Mutating a minibinder against a Lebetimonas STAS domain-containing protein

Target sequence: MEVKVHNNTITIKGNITTIADAEQIINILHSINDKDIIIIKILESFALPSSIIGELLKLHDMGKKIVLEVRDPVLYELIDDLNLTKTFSVKRI

Starting binder, 67 residues: SEEEKIEIVEDRLAEIRNKRISRFEEMIKENPGNPELVKQLEFNIEHLFDDEEFYEKAKKFMLKELN

Predicted structure:
Amino acid sequence: MEVKVHNNTITIKGNITTIADAEQIINILHSINDKDIIIIKILESFALPSSIIGELLKLHDMGKKIVLEVRDPVLYELIDDLNLTKTFSVKRI
Amino acid sequence: SEEEKIEIVEDRLAEIRNKRISRFEEMIKENPGNPELVKQLEFNIEHLFDDEEFYEKAKKFMLKELN
């Protein structure tokens, strides 16, 4: 997994598949907690750990706008099944 | 009743969990020559919905959708 941060945008390449991967992303989310809009681009992963989804819901409850850009259809199906496509302003890329 | 709504939401989350597990198991079968992908899929099956904060927030959100 590779993560790049630019301003309010987190770009994630590869699959998010370990506890360490999830912790890295959560730490990055905490490091840009001063932004009102957070854009997360998930380019390849078929999954999003529940700890990350929970952190995004926490940030959303705090009044932040989450924009989740998703390429993999398996990941999109998960977010849609949870009824979170509007909550995370999901864009398919 | 509130208890009935909670049961509906919990059943839906269990259904979603089982659907994801089944989907990941299918992907393992489709990719027998990719041990790194299989390892990644097995990790996600084991840890699906194991975050308590996520689970409680997802339940709360879905309960709101029922009301």

The target site ran from N15 to I19, through a loop around F46, and across helical surfaces bearing S50 to D61 and V74 to L82, ending at N83 and L84. The binder covered it with three helices and a loop. All structures and outcomes here were predicted by computation, and none was measured. Each variant was made from and compared with the reference, the best design up to that point.

After R23->K and Q40->E, the binder was predicted to hold the target far more tightly than the starting design did. Binder position 23 still rested on target V74. In helix 2, E40 kept the glutamine's hydrogen bond to target N15 and added bonds to S45 and the backbone of F46 and A47. A carboxylate plausibly suited this loop's backbone amides, although neither mutation was tested alone. This variant became the reference.

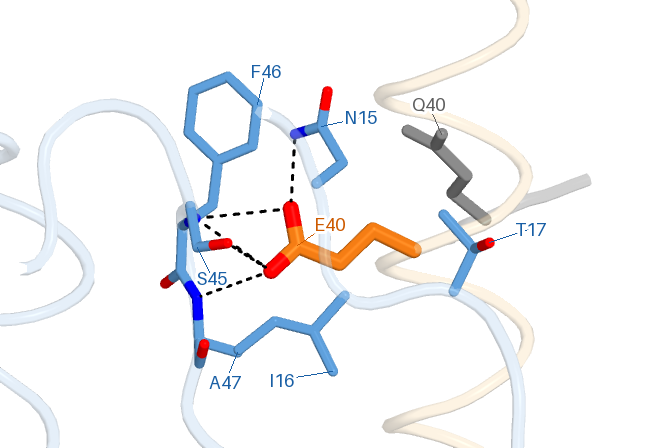
Binder Q40->E, with the old side chain gray, the new one orange and target residues, including N15, S45, F46 and A47, blue. The close-ups each come from a single predicted structure, whose polar contacts are dashed; some don't hold up in repeat predictions, and the text doesn't count them.

The predicted effect of F24->A on binding was strongly detrimental. The helix 1 phenylalanine had lain against target A47, whereas alanine made no lasting contact, and binder R20 lost its salt bridges to target E77 and D81. The ring may have helped position the helix. F24 was kept.

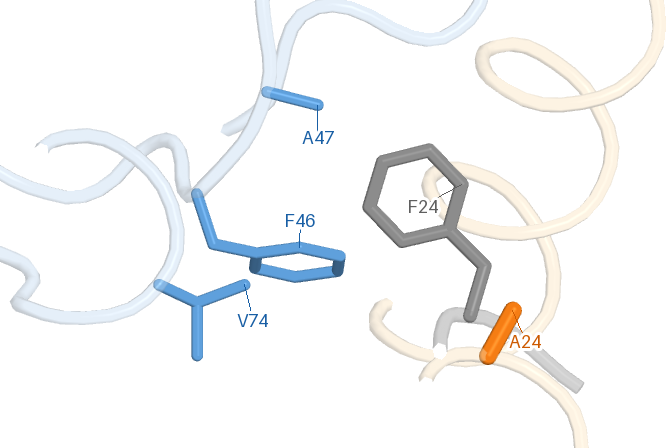
Binder F24->A beside target F46, A47 and V74.

For D51->S, F54->G and M62->L together, modelled binding worsened greatly, and the reference stood. Binder loop residue 51 lost its hold on target S50 and S51. In helix 3, glycine gave up the ring's packing on target I53, G54 and L82, while L62 only grazed the L82 that methionine had pressed against. Lost packing was a likely cause, though no single mutation could be blamed.

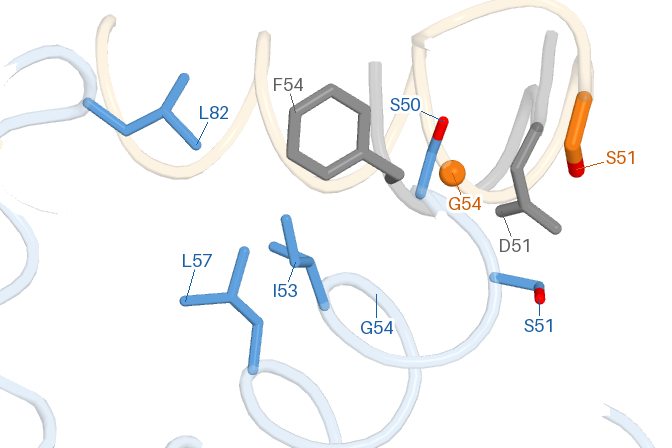
Binder F54->G and D51->S near target S50, S51, I53 and L82.

What A58->G did to predicted binding was weaken it, so it was dropped. Both residues only brushed target L57, leaving the result unexplained by direct contacts. Glycine may have loosened helix 3; elsewhere, binder E40 lost its bond to the target A47 backbone.

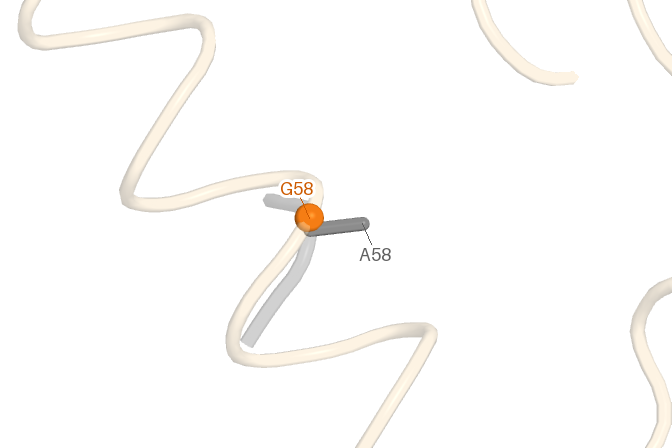
Binder A58->G, with no target residue close enough to be drawn.

F61->V: a better binder, as computed. The helix 3 phenylalanine had spread over target N83, L84 and T87, whereas valine met only L84. Helix 2 meanwhile gained contacts, from binder F43 to target I16, binder N44 to target P49, and binder H47 to the target S50 backbone. The smaller side chain perhaps let the binder settle differently. V61 joined K23 and E40 in the reference.

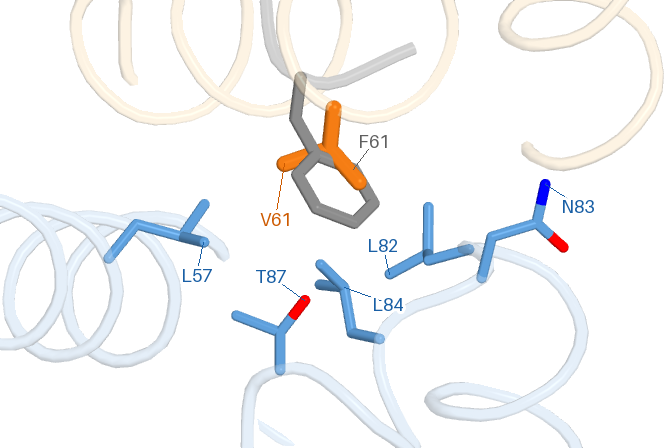
Binder F61->V beside target N83, L84 and T87.

After L37->I and L48->Q, the binder was expected to hold on more loosely than the reference, and neither was kept. Binder residue 37 still met target F46, and residue 48 still met target L78, now with a polar amide beside that leucine. Binder R20 also lost its salt bridge to target E77. Either difference could have contributed.

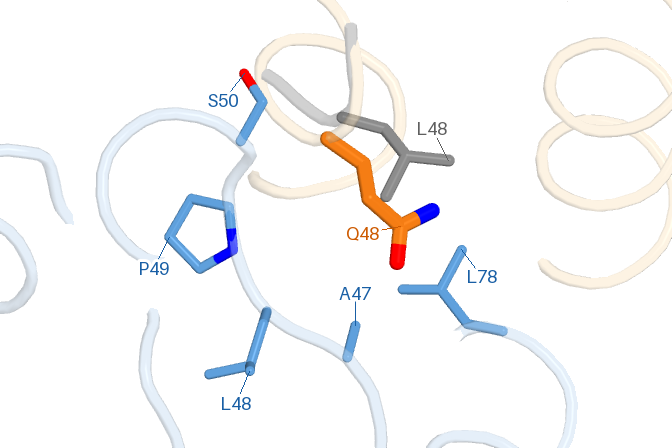
Binder L48->Q near target P49, S50 and L78.

The computed effect of N44->M, E53->L and F54->G on binding was severely detrimental. Binder M44 extended the asparagine's contacts with target A47 and P49 to I16 and L48. However, binder residue 53 let go of target K58, and removing the ring at 54 again forfeited target I53 and L82. The helix 3 losses apparently dominated, and the reference stayed.

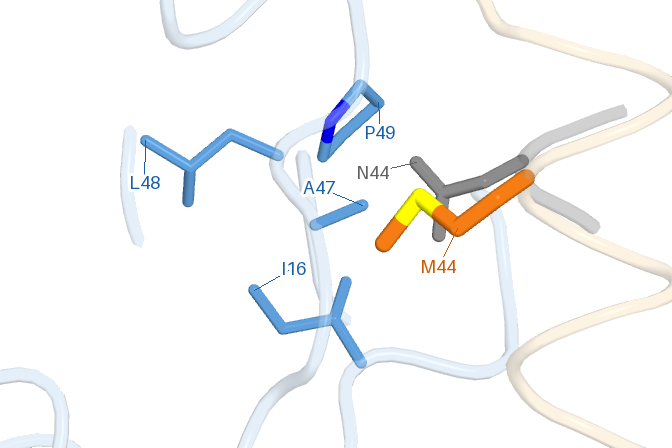
Binder N44->M beside target I16, A47, L48 and P49.

With E36->H and F54->Y, predicted binding worsened sharply, and the pair was discarded. Binder residue 36 remained at the fringe of target N15 and T17. Tyrosine kept the phenylalanine's partners and added target L57, but binder I16 came off target L82 and binder L48 off target L78. The hydroxyl may have fitted poorly in this largely nonpolar patch, though a cost from the histidine could not be excluded.

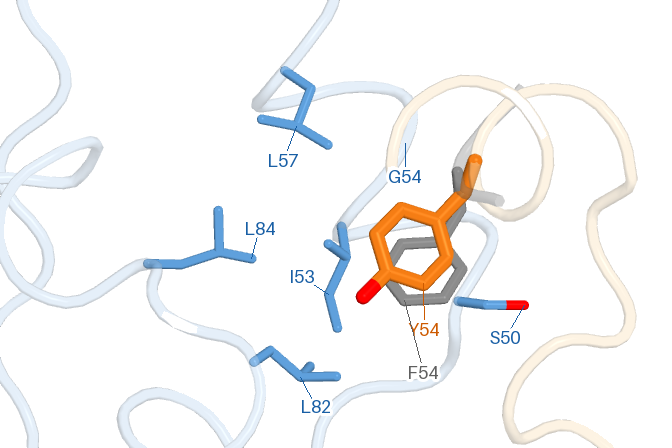
Binder F54->Y among target S50, I53, L57 and L82.

What E53->D and K57->D did to modelled binding was weaken it greatly. Binder D53 gained a salt bridge to target K58, but reversing the charge at binder 57 removed the bridge to target D61 and that position's packing on K58. An acid probably suited the neighborhood of D61 poorly. The reference was unchanged.

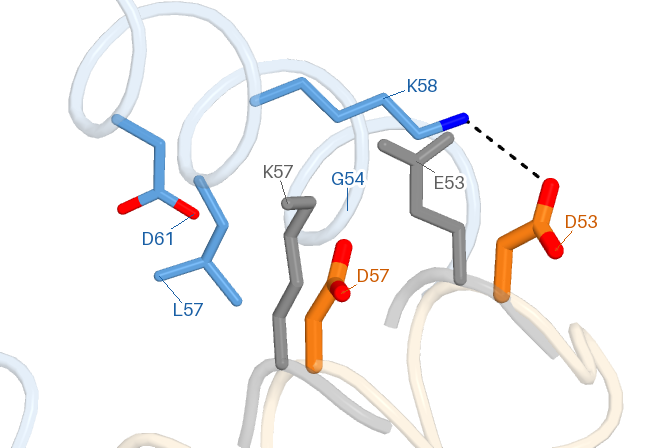
Binder K57->D and E53->D facing target L57, K58 and D61.

D51->S alone: a worse binder in the prediction, and not retained. Serine preserved the backbone hydrogen bond and packing with target S50 but no longer reached target S51, and binder N44 slipped off target P49. In this background, aspartate seemed to seat the loop better.

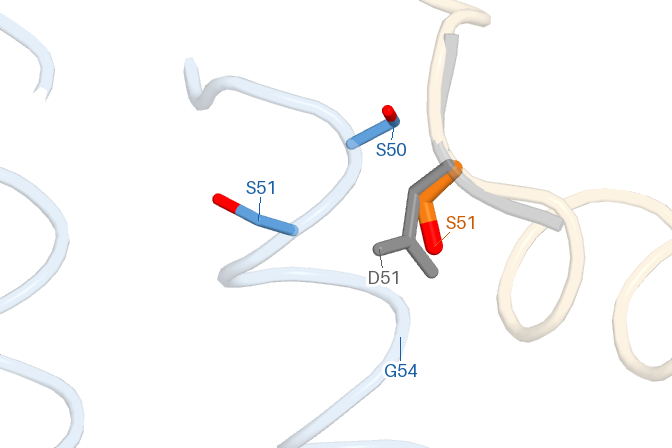
Binder D51->S beside target S50, S51 and G54.

After K23->L and L48->V, the binder's predicted hold was far looser than the reference's. Binder position 23 only skimmed target V74 before and after, while the shorter valine at 48 fell short of target L78. That lost contact alone did not clearly explain so large a drop; a branched valine may also have strained the loop. Both mutations were set aside.

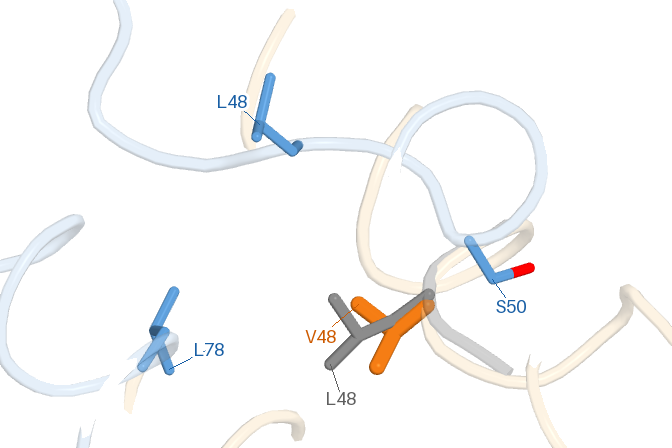
Binder L48->V near target L48, S50 and L78.

The effect of F24->Y on computed binding was roughly neutral. Tyrosine traded firm packing on target A47 for glancing contact with A47, V74 and L78. Taken with the alanine result, this suggested that aromatic bulk at binder 24 mattered more than a particular contact. The reference kept phenylalanine.

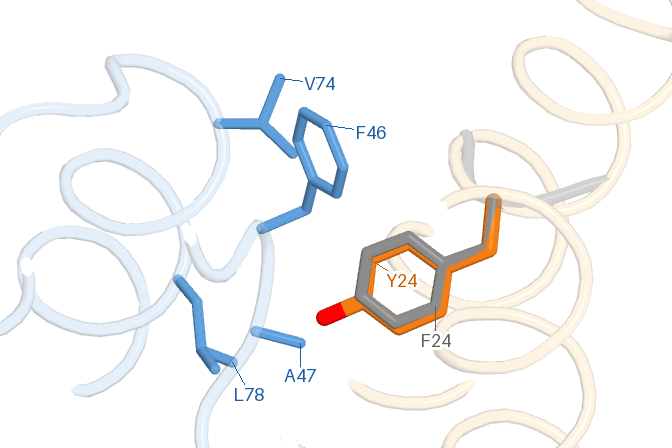
Binder F24->Y among target F46, A47, V74 and L78.

For R17->K, D50->S and F54->G, predicted binding worsened by a wide margin, and the reference stood. Binder position 17 had no stable target contact with either side chain. Serine lost the hydrogen bonds from binder D50 to target S50, and glycine again left target I53 and L82 without the ring. The costs could not be separated here.

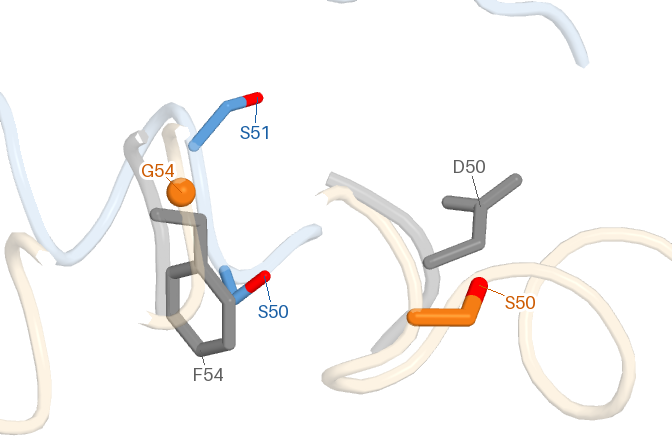
Binder F54->G and D50->S near target S50 and S51, with the old binder laid onto the new pose.

What R12->H, L41->A and A58->I did to modelled binding was strengthen it. Binder residue 12 lost a faint contact with target D81, and A41 sat against target F46, which leucine had only brushed. Where binder A58 had grazed target L57, isoleucine packed against L82 and L84. Covering those leucines was a plausible source of the gain, but it was not isolated. All three mutations entered the reference.

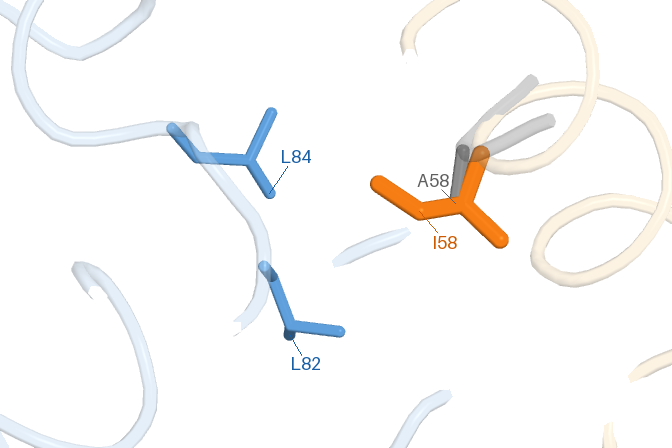
Binder A58->I beside target L82 and L84.

L48->G, D51->S and I58->Q: little change in predicted binding, and no new reference. Binder residue 48 lost target L78, and residue 51 lost target S51. Binder Q58 kept the packing on target L82 and L84 and added a hydrogen bond to the L82 backbone. That bond may have offset the loop's losses; at least in this combination, leucine at 48 was dispensable.

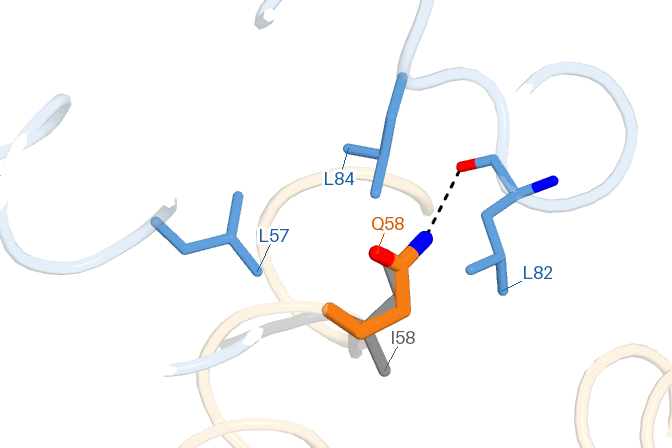
Binder I58->Q near target L57, L82 and L84.

After N44->M, the binder was predicted to hold on about as tightly as the reference, which was retained. The helix 2 asparagine had rested on target A47, and methionine also reached I16, L48 and P49. The wider contact brought no evident benefit.

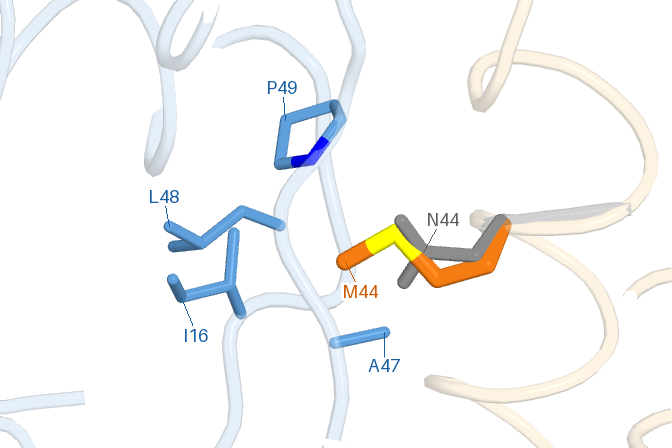
Binder N44->M with target I16, A47, L48 and P49.

The modelled effect of D50->S on binding was strongly detrimental. Serine lost the aspartate's hydrogen bonds to target S50, and binder H47 lost both its backbone-to-backbone bond with that residue and its packing on target I19. As a lone mutation, this pointed to D50 as an anchor for the surrounding loop. The aspartate stayed.

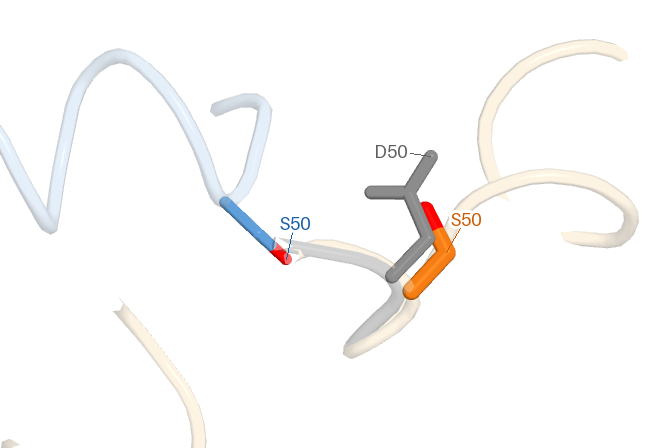
Binder D50->S beside target S50.

With L37->I and N44->M, predicted binding held about level, and neither was adopted. Binder I37 met target F46 as leucine had, while M44 added target L48 and P49 to the existing A47 contact. This tolerance hinted that L48->Q had been the costlier partner when paired with L37->I earlier, although the background differed.

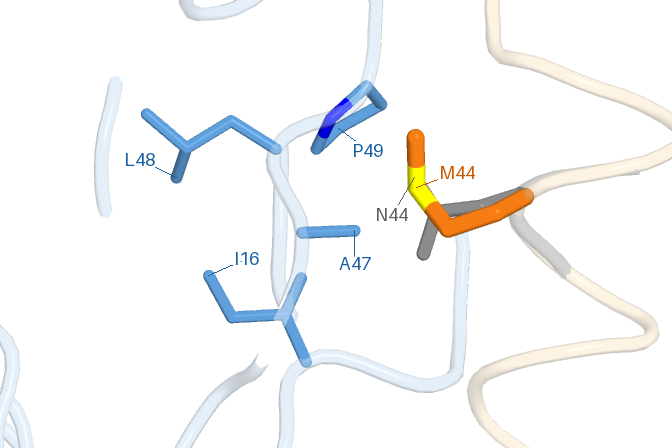
Binder N44->M near target I16, A47, L48 and P49.

The best design overall carried R12->H, R23->K, Q40->E, L41->A, A58->I and F61->V. It was predicted to bind far better than the start, with a confidently modelled interface.

Final binder: SEEEKIEIVEDHLAEIRNKRISKFEEMIKENPGNPELVKEAEFNIEHLFDDEEFYEKIKKVMLKELN

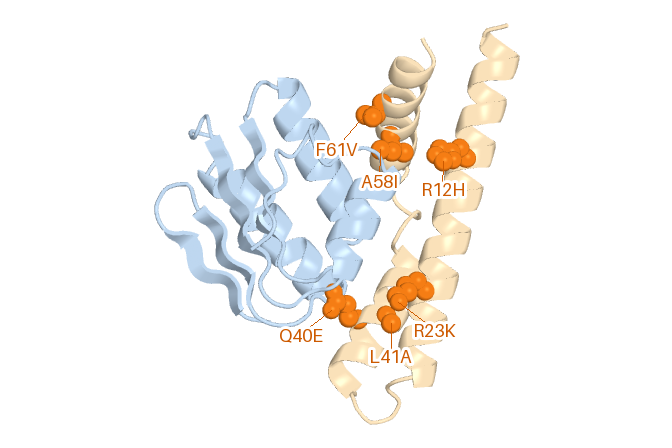
The whole final complex, with the target pale blue, the binder pale orange and side chains that differ from the start as orange spheres.

Against this target, the predictions favored well-placed polar anchors around nonpolar packing. The anchors were binder E40 at target N15 and the S45 to A47 loop, binder D50 at target S50 with support from binder D51, and binder K57 opposite target D61. Binder K19 and R20, never mutated, supplied positive charge to the target's E77 and D81 patch. For packing, the predictions favored an aromatic ring at binder 24 near target A47, phenylalanine at binder 54 against target I53 and L82, isoleucine or possibly glutamine at binder 58 to reach target L82 and L84, and valine over phenylalanine at binder 61. The preferences at 40, 54 and 57, and for a larger residue at 58, rested on combined mutations.

The predictions disfavored alanine at binder 24, serine at 50 and glycine at 58, as well as variants with glycine or tyrosine at 54 or an acid at 57. Extra contact alone, as with methionine at 44, did not improve predicted binding.